# Substitutions in a nanobody designed against a putative DNA-binding transcriptional regulator from Enterobacteriaceae

Target sequence: MGWQTRMLELRDKQLIGTNHYHQIRSTLFMMMEWDAEIRERIGVLNYIQQRTGISRSVIAEVLSALRKREYIQMNKGKLVSVTRLPDDY

Starting nanobody, numbered sequentially along the chain: EVQLQASGGGFVQPGGSLRLSCAASGADFDDWDGGWFRQAPGKEREFVSAIENPRGPGHYYADSVKGRFTISRDNSKNTVYLQMNSLRAEDTATYYCAWLGEYEDGDFSLYWGQGTQVTVSS

Predicted starting complex, target first:
Amino acid sequence: MGWQTRMLELRDKQLIGTNHYHQIRSTLFMMMEWDAEIRERIGVLNYIQQRTGISRSVIAEVLSALRKREYIQMNKGKLVSVTRLPDDY
Amino acid sequence: EVQLQASGGGFVQPGGSLRLSCAASGADFDDWDGGWFRQAPGKEREFVSAIENPRGPGHYYADSVKGRFTISRDNSKNTVYLQMNSLRAEDTATYYCAWLGEYEDGDFSLYWGQGTQVTVSS
């Protein structure tokens, strides 16, 4: 995986604590390592639920807040881009 | 347009019970998820409970309410309920219902109701 520098920052945060936001954040960064054509076909909400087991309501709240603050861009429920994800929600 | 009406809040002594209701209108809610969040003064909003649509049997609870709260829904009334038992002072908050709509193309929207106040005090 070609994401080591950014993921080292994420790993340190993940090792400090486990919570729903950090699991969602980690999954979003993992998705950005995919080819764009794969990201365009995979629903972000359902994929994150599948990987984390977090309720869809919690995931949707987090995604909506990140989208509103322009930390992520989504199109029809698909992840388009991530600019910078905050350490805390 | 989607409209949500939360009700059932009130004042109750510790150990008491309340039942919150959230009725939704303005869409076809058969495949939607319902849920509850709460916010106490000076604190961030927190998740309480969610119930997924009928094809998914998911019921979710925050650890702080497991065993005391029960979420349910009546699809004929487009209503989600939160039965709150063994209430404690720390359950005092404004309770907000939410409905999650998910569409065929994978897009989604989270809709919020007005809050209903729950106060647990001697």
């Amino acid at each position: 995986m070609g994401w080591q520098t950014r993921m080292l920052e994420l790993r340190d945060k993940q090792l400090i604590g486990t919570n729903h936001y950090h699991q969602i954040r980690s999954t979003l960064f993992m998705m950005m390592e995919w080819d764009a054509e794969i990201r365009e076909r995979i629903g972000v909400l359902n994929y994150i639920q599948q990987r984390t087991g977090i309720s869809r309501s919690v995931i949707a709240e987090v995604l909506s807040a990140l989208r509103k603050r322009e930390y992520i861009q989504m199109n029809k429920g698909k992840l388009v881009s991530v600019t910078r994800l905050p350490d805390d929600y | 347009e989607v409209q949500l009406q939360a009700s059932g809040g009130g004042f109750v002594q510790p150990g008491g019970s309340l039942r919150l209701s959230c009725a939704a209108s303005g869409a076809d809610f058969d495949d939607w998820d319902g849920g509850w969040f709460r916010q106490a003064p000076g604190k961030e909003r927190e998740f309480v409970s969610a119930i997924e649509n009928p094809r998914g049997p998911g019921h979710y609870y925050a650890d702080s309410v497991k065993g005391r709260f029960t979420i349910s829904r009546d699809n004929s009334k487009n209503t989600v309920y939160l039965q709150m038992n063994s209430l404690r002072a720390e359950d005092t908050a404004t309770y907000y219902c939410a409905w999650l709509g998910e569409y065929e193309d994978g897009d989604f929207s989270l809709y919020w109701g007005q809050g209903t106040q729950v106060t647990v005090s001697s």

All structures and outcomes described here are computed, and none has been confirmed by experiment.

## L110Y

With L110Y, the design ranks far lower than the starting nanobody, which remains the current lead. L110, in CDR3, packs against E61 on a target helix, whereas the tyrosine variant has no reliably predicted pose. The site may lack room for a large, rigid ring.

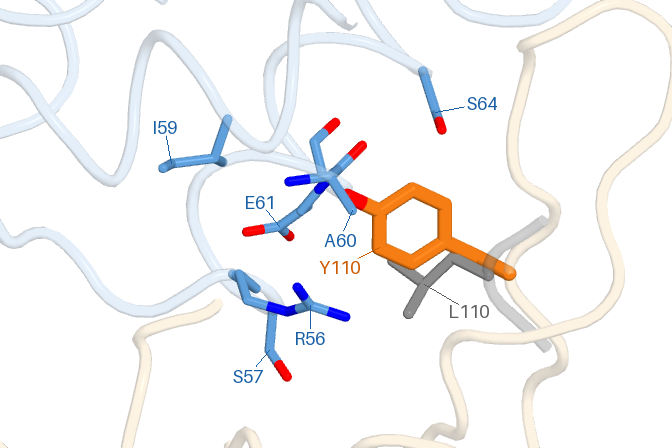
L110Y overlaid on the earlier pose near target A60, E61 and S64, with the old side chain gray, the new one orange and target residues blue. Only one of the repeated predictions is pictured each time, with dashes for its possible hydrogen bonds; a bond that most other predictions lack is treated as absent in the text.

## G34A + G106D

G34A + G106D ranks higher and becomes the current lead. In CDR1, A34 grazes target S57, where glycine made no consistent contact. In CDR3, G106 only skimmed the target, while D106 packs against target G43 and K78, hydrogen-bonds to N46 and pairs its negative charge with K78. Binder L110 also gains contact with target A60, though binder E52 loses its hydrogen bond to target Q49. Either substitution could be responsible for the improvement.

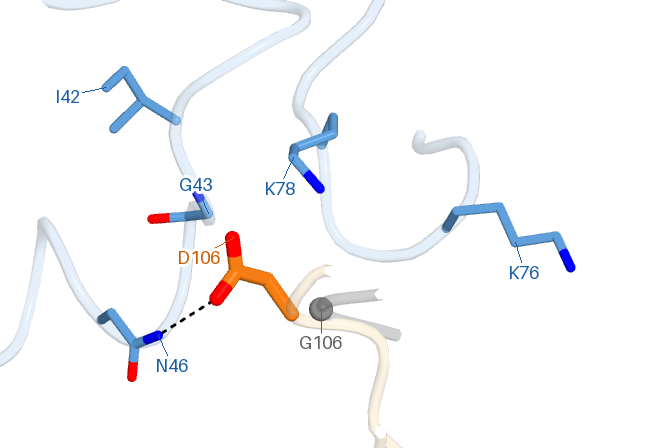
G106D with target G43, N46 and K78.

## G101Y

The G101Y design ranks higher and takes over as the current lead. Neither residue at this CDR3 position contacts the target consistently, but the neighboring E102 now packs against target R56. The effect is probably indirect, perhaps because replacing glycine restricts the loop's flexibility.

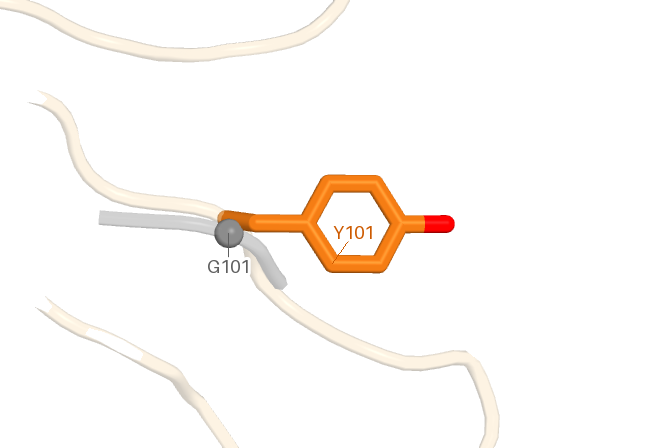
G101Y, with no target residue close enough to be drawn.

## A50I + L100K

A50I + L100K ranks far lower than the current lead. A50, in CDR2, lightly touches target S55 and S57, and L100, in CDR3, packs against target R56 and A60. The variant cannot be placed with confidence. Lysine would bring a positive charge close to R56 and isoleucine could crowd the serines, but the two effects cannot be separated.

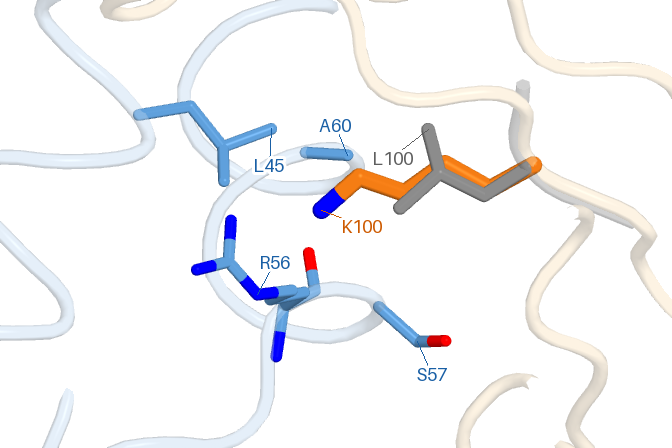
L100K overlaid on the earlier pose near target L45, R56 and A60.

## D33P + E102L

Combining D33P with E102L gives a design that ranks far lower. P33, in CDR1, grazes target R56 and S57 much as the aspartate did. L102 still packs against R56 but gives up the glutamate's salt bridge to it and the contact with target L45. A new salt bridge from binder E52 to R56 evidently does not compensate. The lost contacts or a proline-imposed change in the CDR1 backbone could explain the drop.

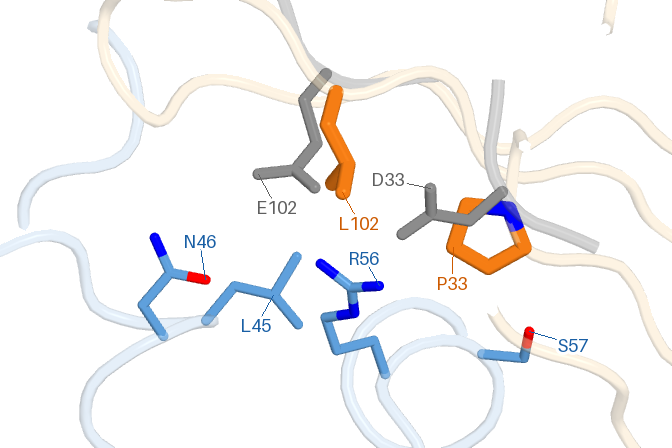
D33P and E102L with target L45, R56 and S57.

## D107Q

D107Q alone ranks far lower than the current lead. D107, in CDR3, rests against K76 in a target loop, whereas glutamine finds no lasting contact, and binder F108 also loses its packing against target M74. A short, negatively charged side chain probably helps hold CDR3 beside this lysine-bearing loop.

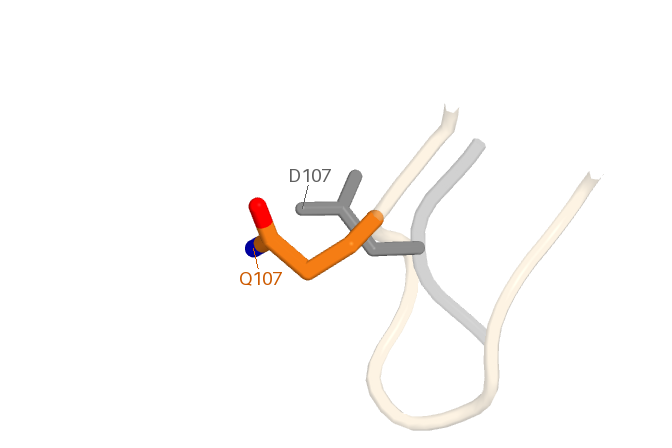
D107Q with the old binder overlaid on the new pose and no target residue close enough to be drawn.

## E102Y + D105W

The E102Y + D105W design ranks lower. Y102 packs against and hydrogen-bonds to target R56, but lacks the glutamate's salt bridge and its contact with target L45. W105, also in CDR3, keeps the backbone hydrogen bond to target K78, which needs no particular side chain. Binder D33 and E52 gain salt bridges to R56, while D106 loses its hydrogen bond to target N46. Neither aromatic residue can be singled out as the cause.

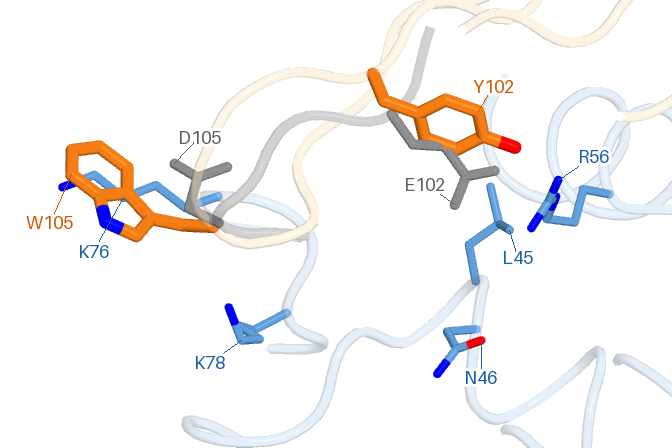
E102Y and D105W with target L45, R56 and K78.

## D106R + L110N

Introducing D106R + L110N makes the design rank far lower, and no dependable pose emerges. Arginine reverses the charge that paired with target K78. Asparagine replaces the leucine lying against target A60 and E61 with a shorter, polar group. Either change could destabilize the modelled interface.

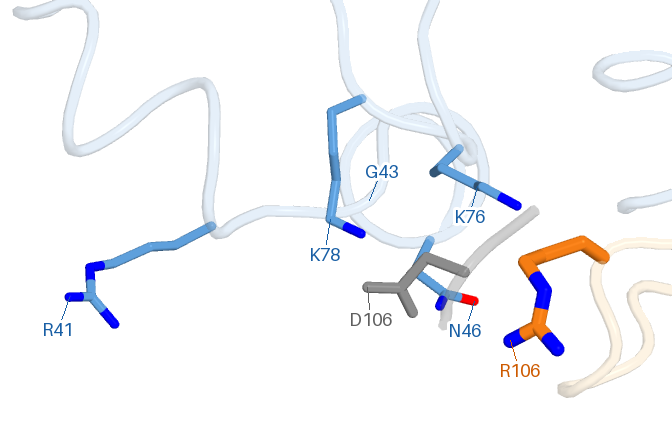
D106R overlaid on the earlier pose near target R41, N46 and K78.

## G35S + E102I

G35S + E102I ranks higher, and both substitutions are carried forward in the current lead. S35, in CDR1, makes a light new contact with target S57. I102 gives up the salt bridge to target R56 but, unlike the leucine and tyrosine variants, packs against both L45 and R56. Binder D33 and E52 now form salt bridges with R56, and D107 gains contact with target G77, while D106 loses its contacts with target N46 and K78.

Position 102 therefore need not be acidic. Isoleucine plausibly suits the nonpolar surface of L45 and the arginine's aliphatic stem, though its contribution is not isolated from that of S35.

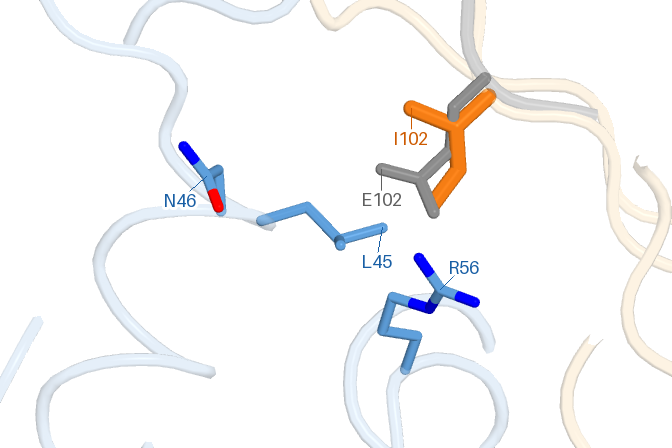
E102I with target L45, N46 and R56.

## S35T + E52Y

With S35T + E52Y, the design ranks far lower despite new contacts. T35 packs against and hydrogen-bonds to target S57. Y52, in CDR2, hydrogen-bonds to target Q49 and lies against R56, but forfeits the salt bridge. In the binder framework, R45 stops packing against target E61, and Y60 against target S55. The added bulk may shift the nanobody away from these contacts, and the lost charge may also matter.

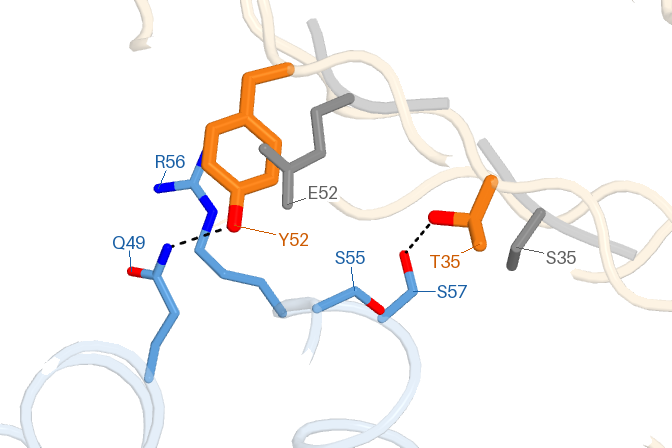
S35T and E52Y with target Q49, R56 and S57.

## N53G

N53G ranks about level with the current lead, which is retained. Asparagine and glycine at this CDR2 position both merely brush target R56, so the side chain appears to contribute little.

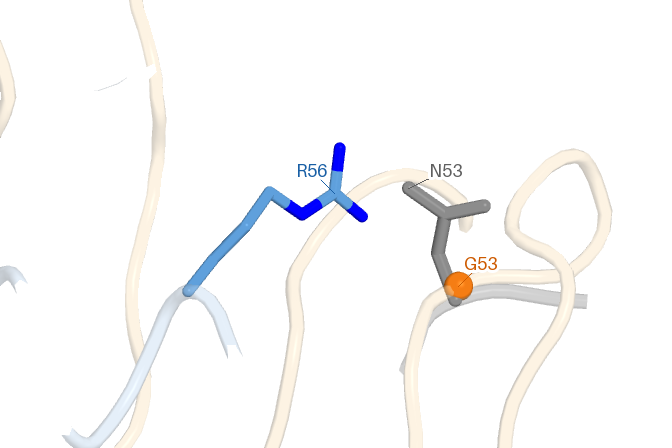
N53G with target R56.

## A34M

The A34M design ranks lower. Methionine makes the same marginal contact with target S57 as alanine, so the contacts do not explain the decline. The longer side chain may fit poorly within the nanobody itself.

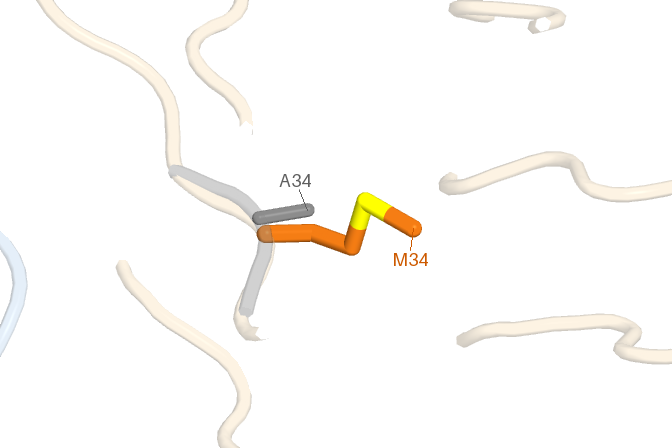
A34M, with no target residue close enough to be drawn.

## P54A

P54A leaves the rank essentially unchanged and is not adopted. Neither residue at this CDR2 position engages the target consistently. Binder E52 loses its salt bridge to target R56, which suggests that this pairing is dispensable while binder D33 still pairs with the arginine.

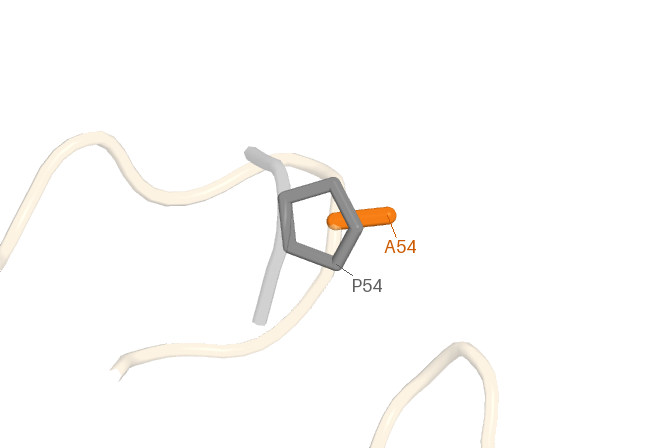
P54A, with no target residue close enough to be drawn.

## R55G

With R55G, the design ranks about the same, and the current lead stands. This CDR2 position has no persistent target contact before or after, consistent with its tolerating the loss of a large, charged side chain.

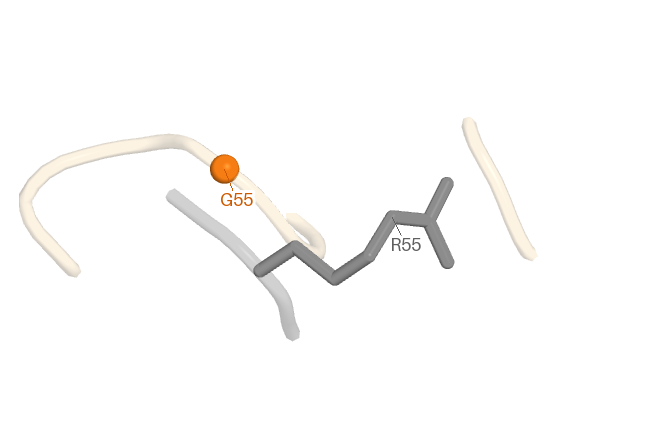
R55G, with no target residue close enough to be drawn.

## N53E

N53E also ranks alongside the current lead and is not kept. Although glutamate could in principle pair with target R56, it only grazes that residue, as asparagine does. A nearby complementary charge seems to add little without the geometry for a salt bridge.

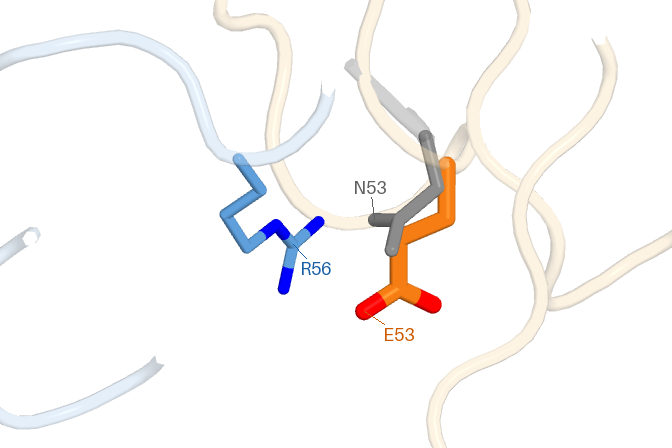
N53E with target R56.

## L100M + D107W

L100M + D107W ranks far lower. M100 preserves the packing against target R56 and A60. W107 spreads over target R67, M74, K76 and G77, but cannot form the salt bridge that D107 makes with R67 in the current lead. Hydrogen bonds appear elsewhere, while binder R45 loses packing against target E61, and L110 against target A60. Together with D107Q, this points to a need for aspartate's charge or small size, although methionine may share in the loss.

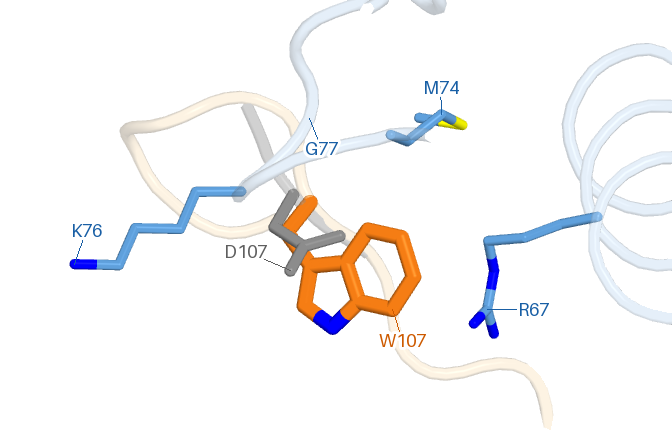
D107W with target R67, M74, K76 and G77.

## D106G

The reversion D106G ranks about the same as the current lead, so aspartate stays. D106 by now packs only against target G43, and glycine just skims target G77. The aspartate appears to matter little in this background, whatever its role when it paired with target K78.

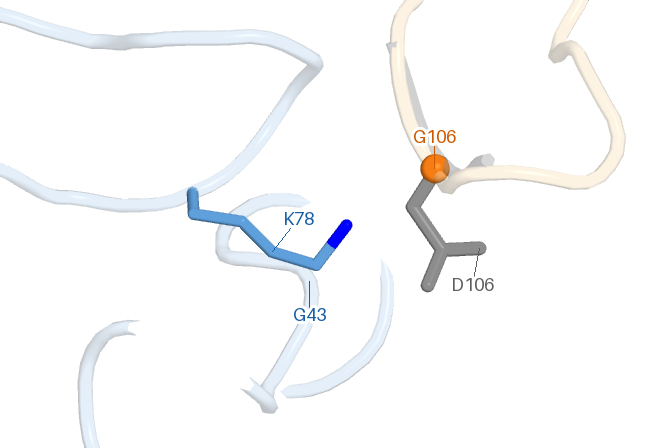
D106G with target G43 and K78.

## D106G + L110E

The D106G + L110E design ranks far lower. G106 makes only glancing contact with target L45 and N46. E110 hydrogen-bonds to target S64 but abandons the leucine's packing against A60 and E61, and binder R45 no longer packs against E61. Because D106G alone is neutral, L110E is the likely cause, presumably by removing nonpolar contact and placing a negative charge near E61.

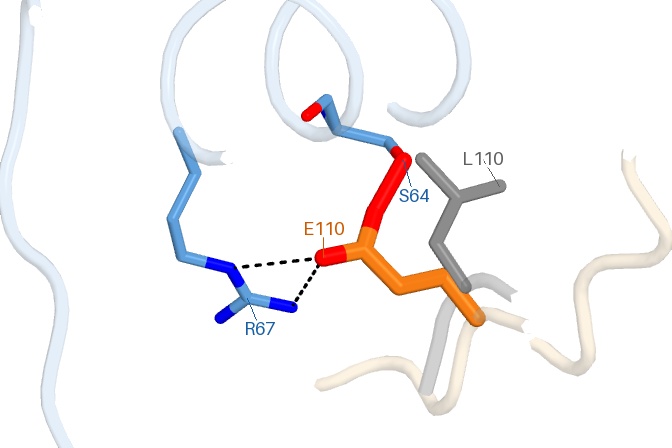
L110E near target S64 and R67, with the old binder overlaid on the new pose.

## D33Y + L100Q

D33Y + L100Q ranks far lower and yields no trustworthy pose. Tyrosine removes the charge that paired with target R56, and glutamine puts a polar group where leucine packed against target R56 and A60. Both changes disturb the surroundings of the same arginine, and their shares are unresolved.

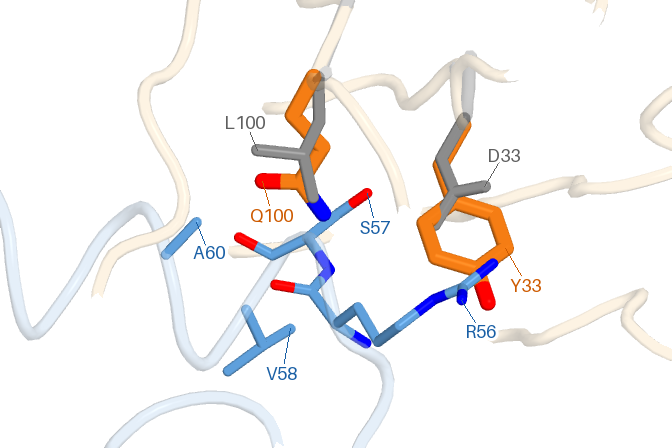
D33Y and L100Q overlaid on the earlier pose near target R56, S57 and A60.

## Final design and what the target favors

The best design carries G34A, G35S, G101Y, E102I and G106D. It ranks far higher than the starting nanobody, and its interface is predicted with confidence.

Final sequence: EVQLQASGGGFVQPGGSLRLSCAASGADFDDWDASWFRQAPGKEREFVSAIENPRGPGHYYADSVKGRFTISRDNSKNTVYLQMNSLRAEDTATYYCAWLYIYEDDDFSLYWGQGTQVTVSS

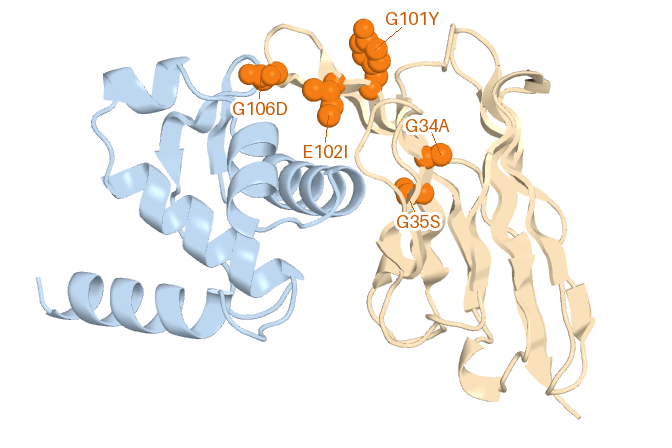
The final complex, with the target pale blue, the binder pale orange and side chains that differ from the start shown as orange spheres.

The predictions favor nonpolar packing against the target's helices. Binder L100 covers target R56 and A60, I102 covers L45 and R56, F108 covers L45, A60 and L63, and L110 covers A60 and E61. Leucine is preferred at 110, where aromatic, polar and acidic replacements all appear in designs that rank far lower. Every design replacing L100 also ranks far lower, though each carries a second substitution.

Around this core, the predictions favor complementary charges. Binder D107 pairs with target R67 and rests against K76 and G77, and even glutamine is a poor replacement. Binder D33 and, less critically, E52 pair with target R56. In the framework, R45 pairs with target E61, F37 and W112 pack against that same residue, F47 meets target V58, and Y60 meets target S55. These framework positions and F108 are supported by contacts alone, as none is varied.

Small residues appear to suit binder positions 34 and 35 near target S57, and tyrosine is favored over glycine at 101 without a steady contact. Positions 53 to 55 tolerate the substitutions tried, as 106 tolerates glycine. The predictions argue against added bulk near target S57, loss of the aspartate at 107, and trading the leucines' packing for polar contacts.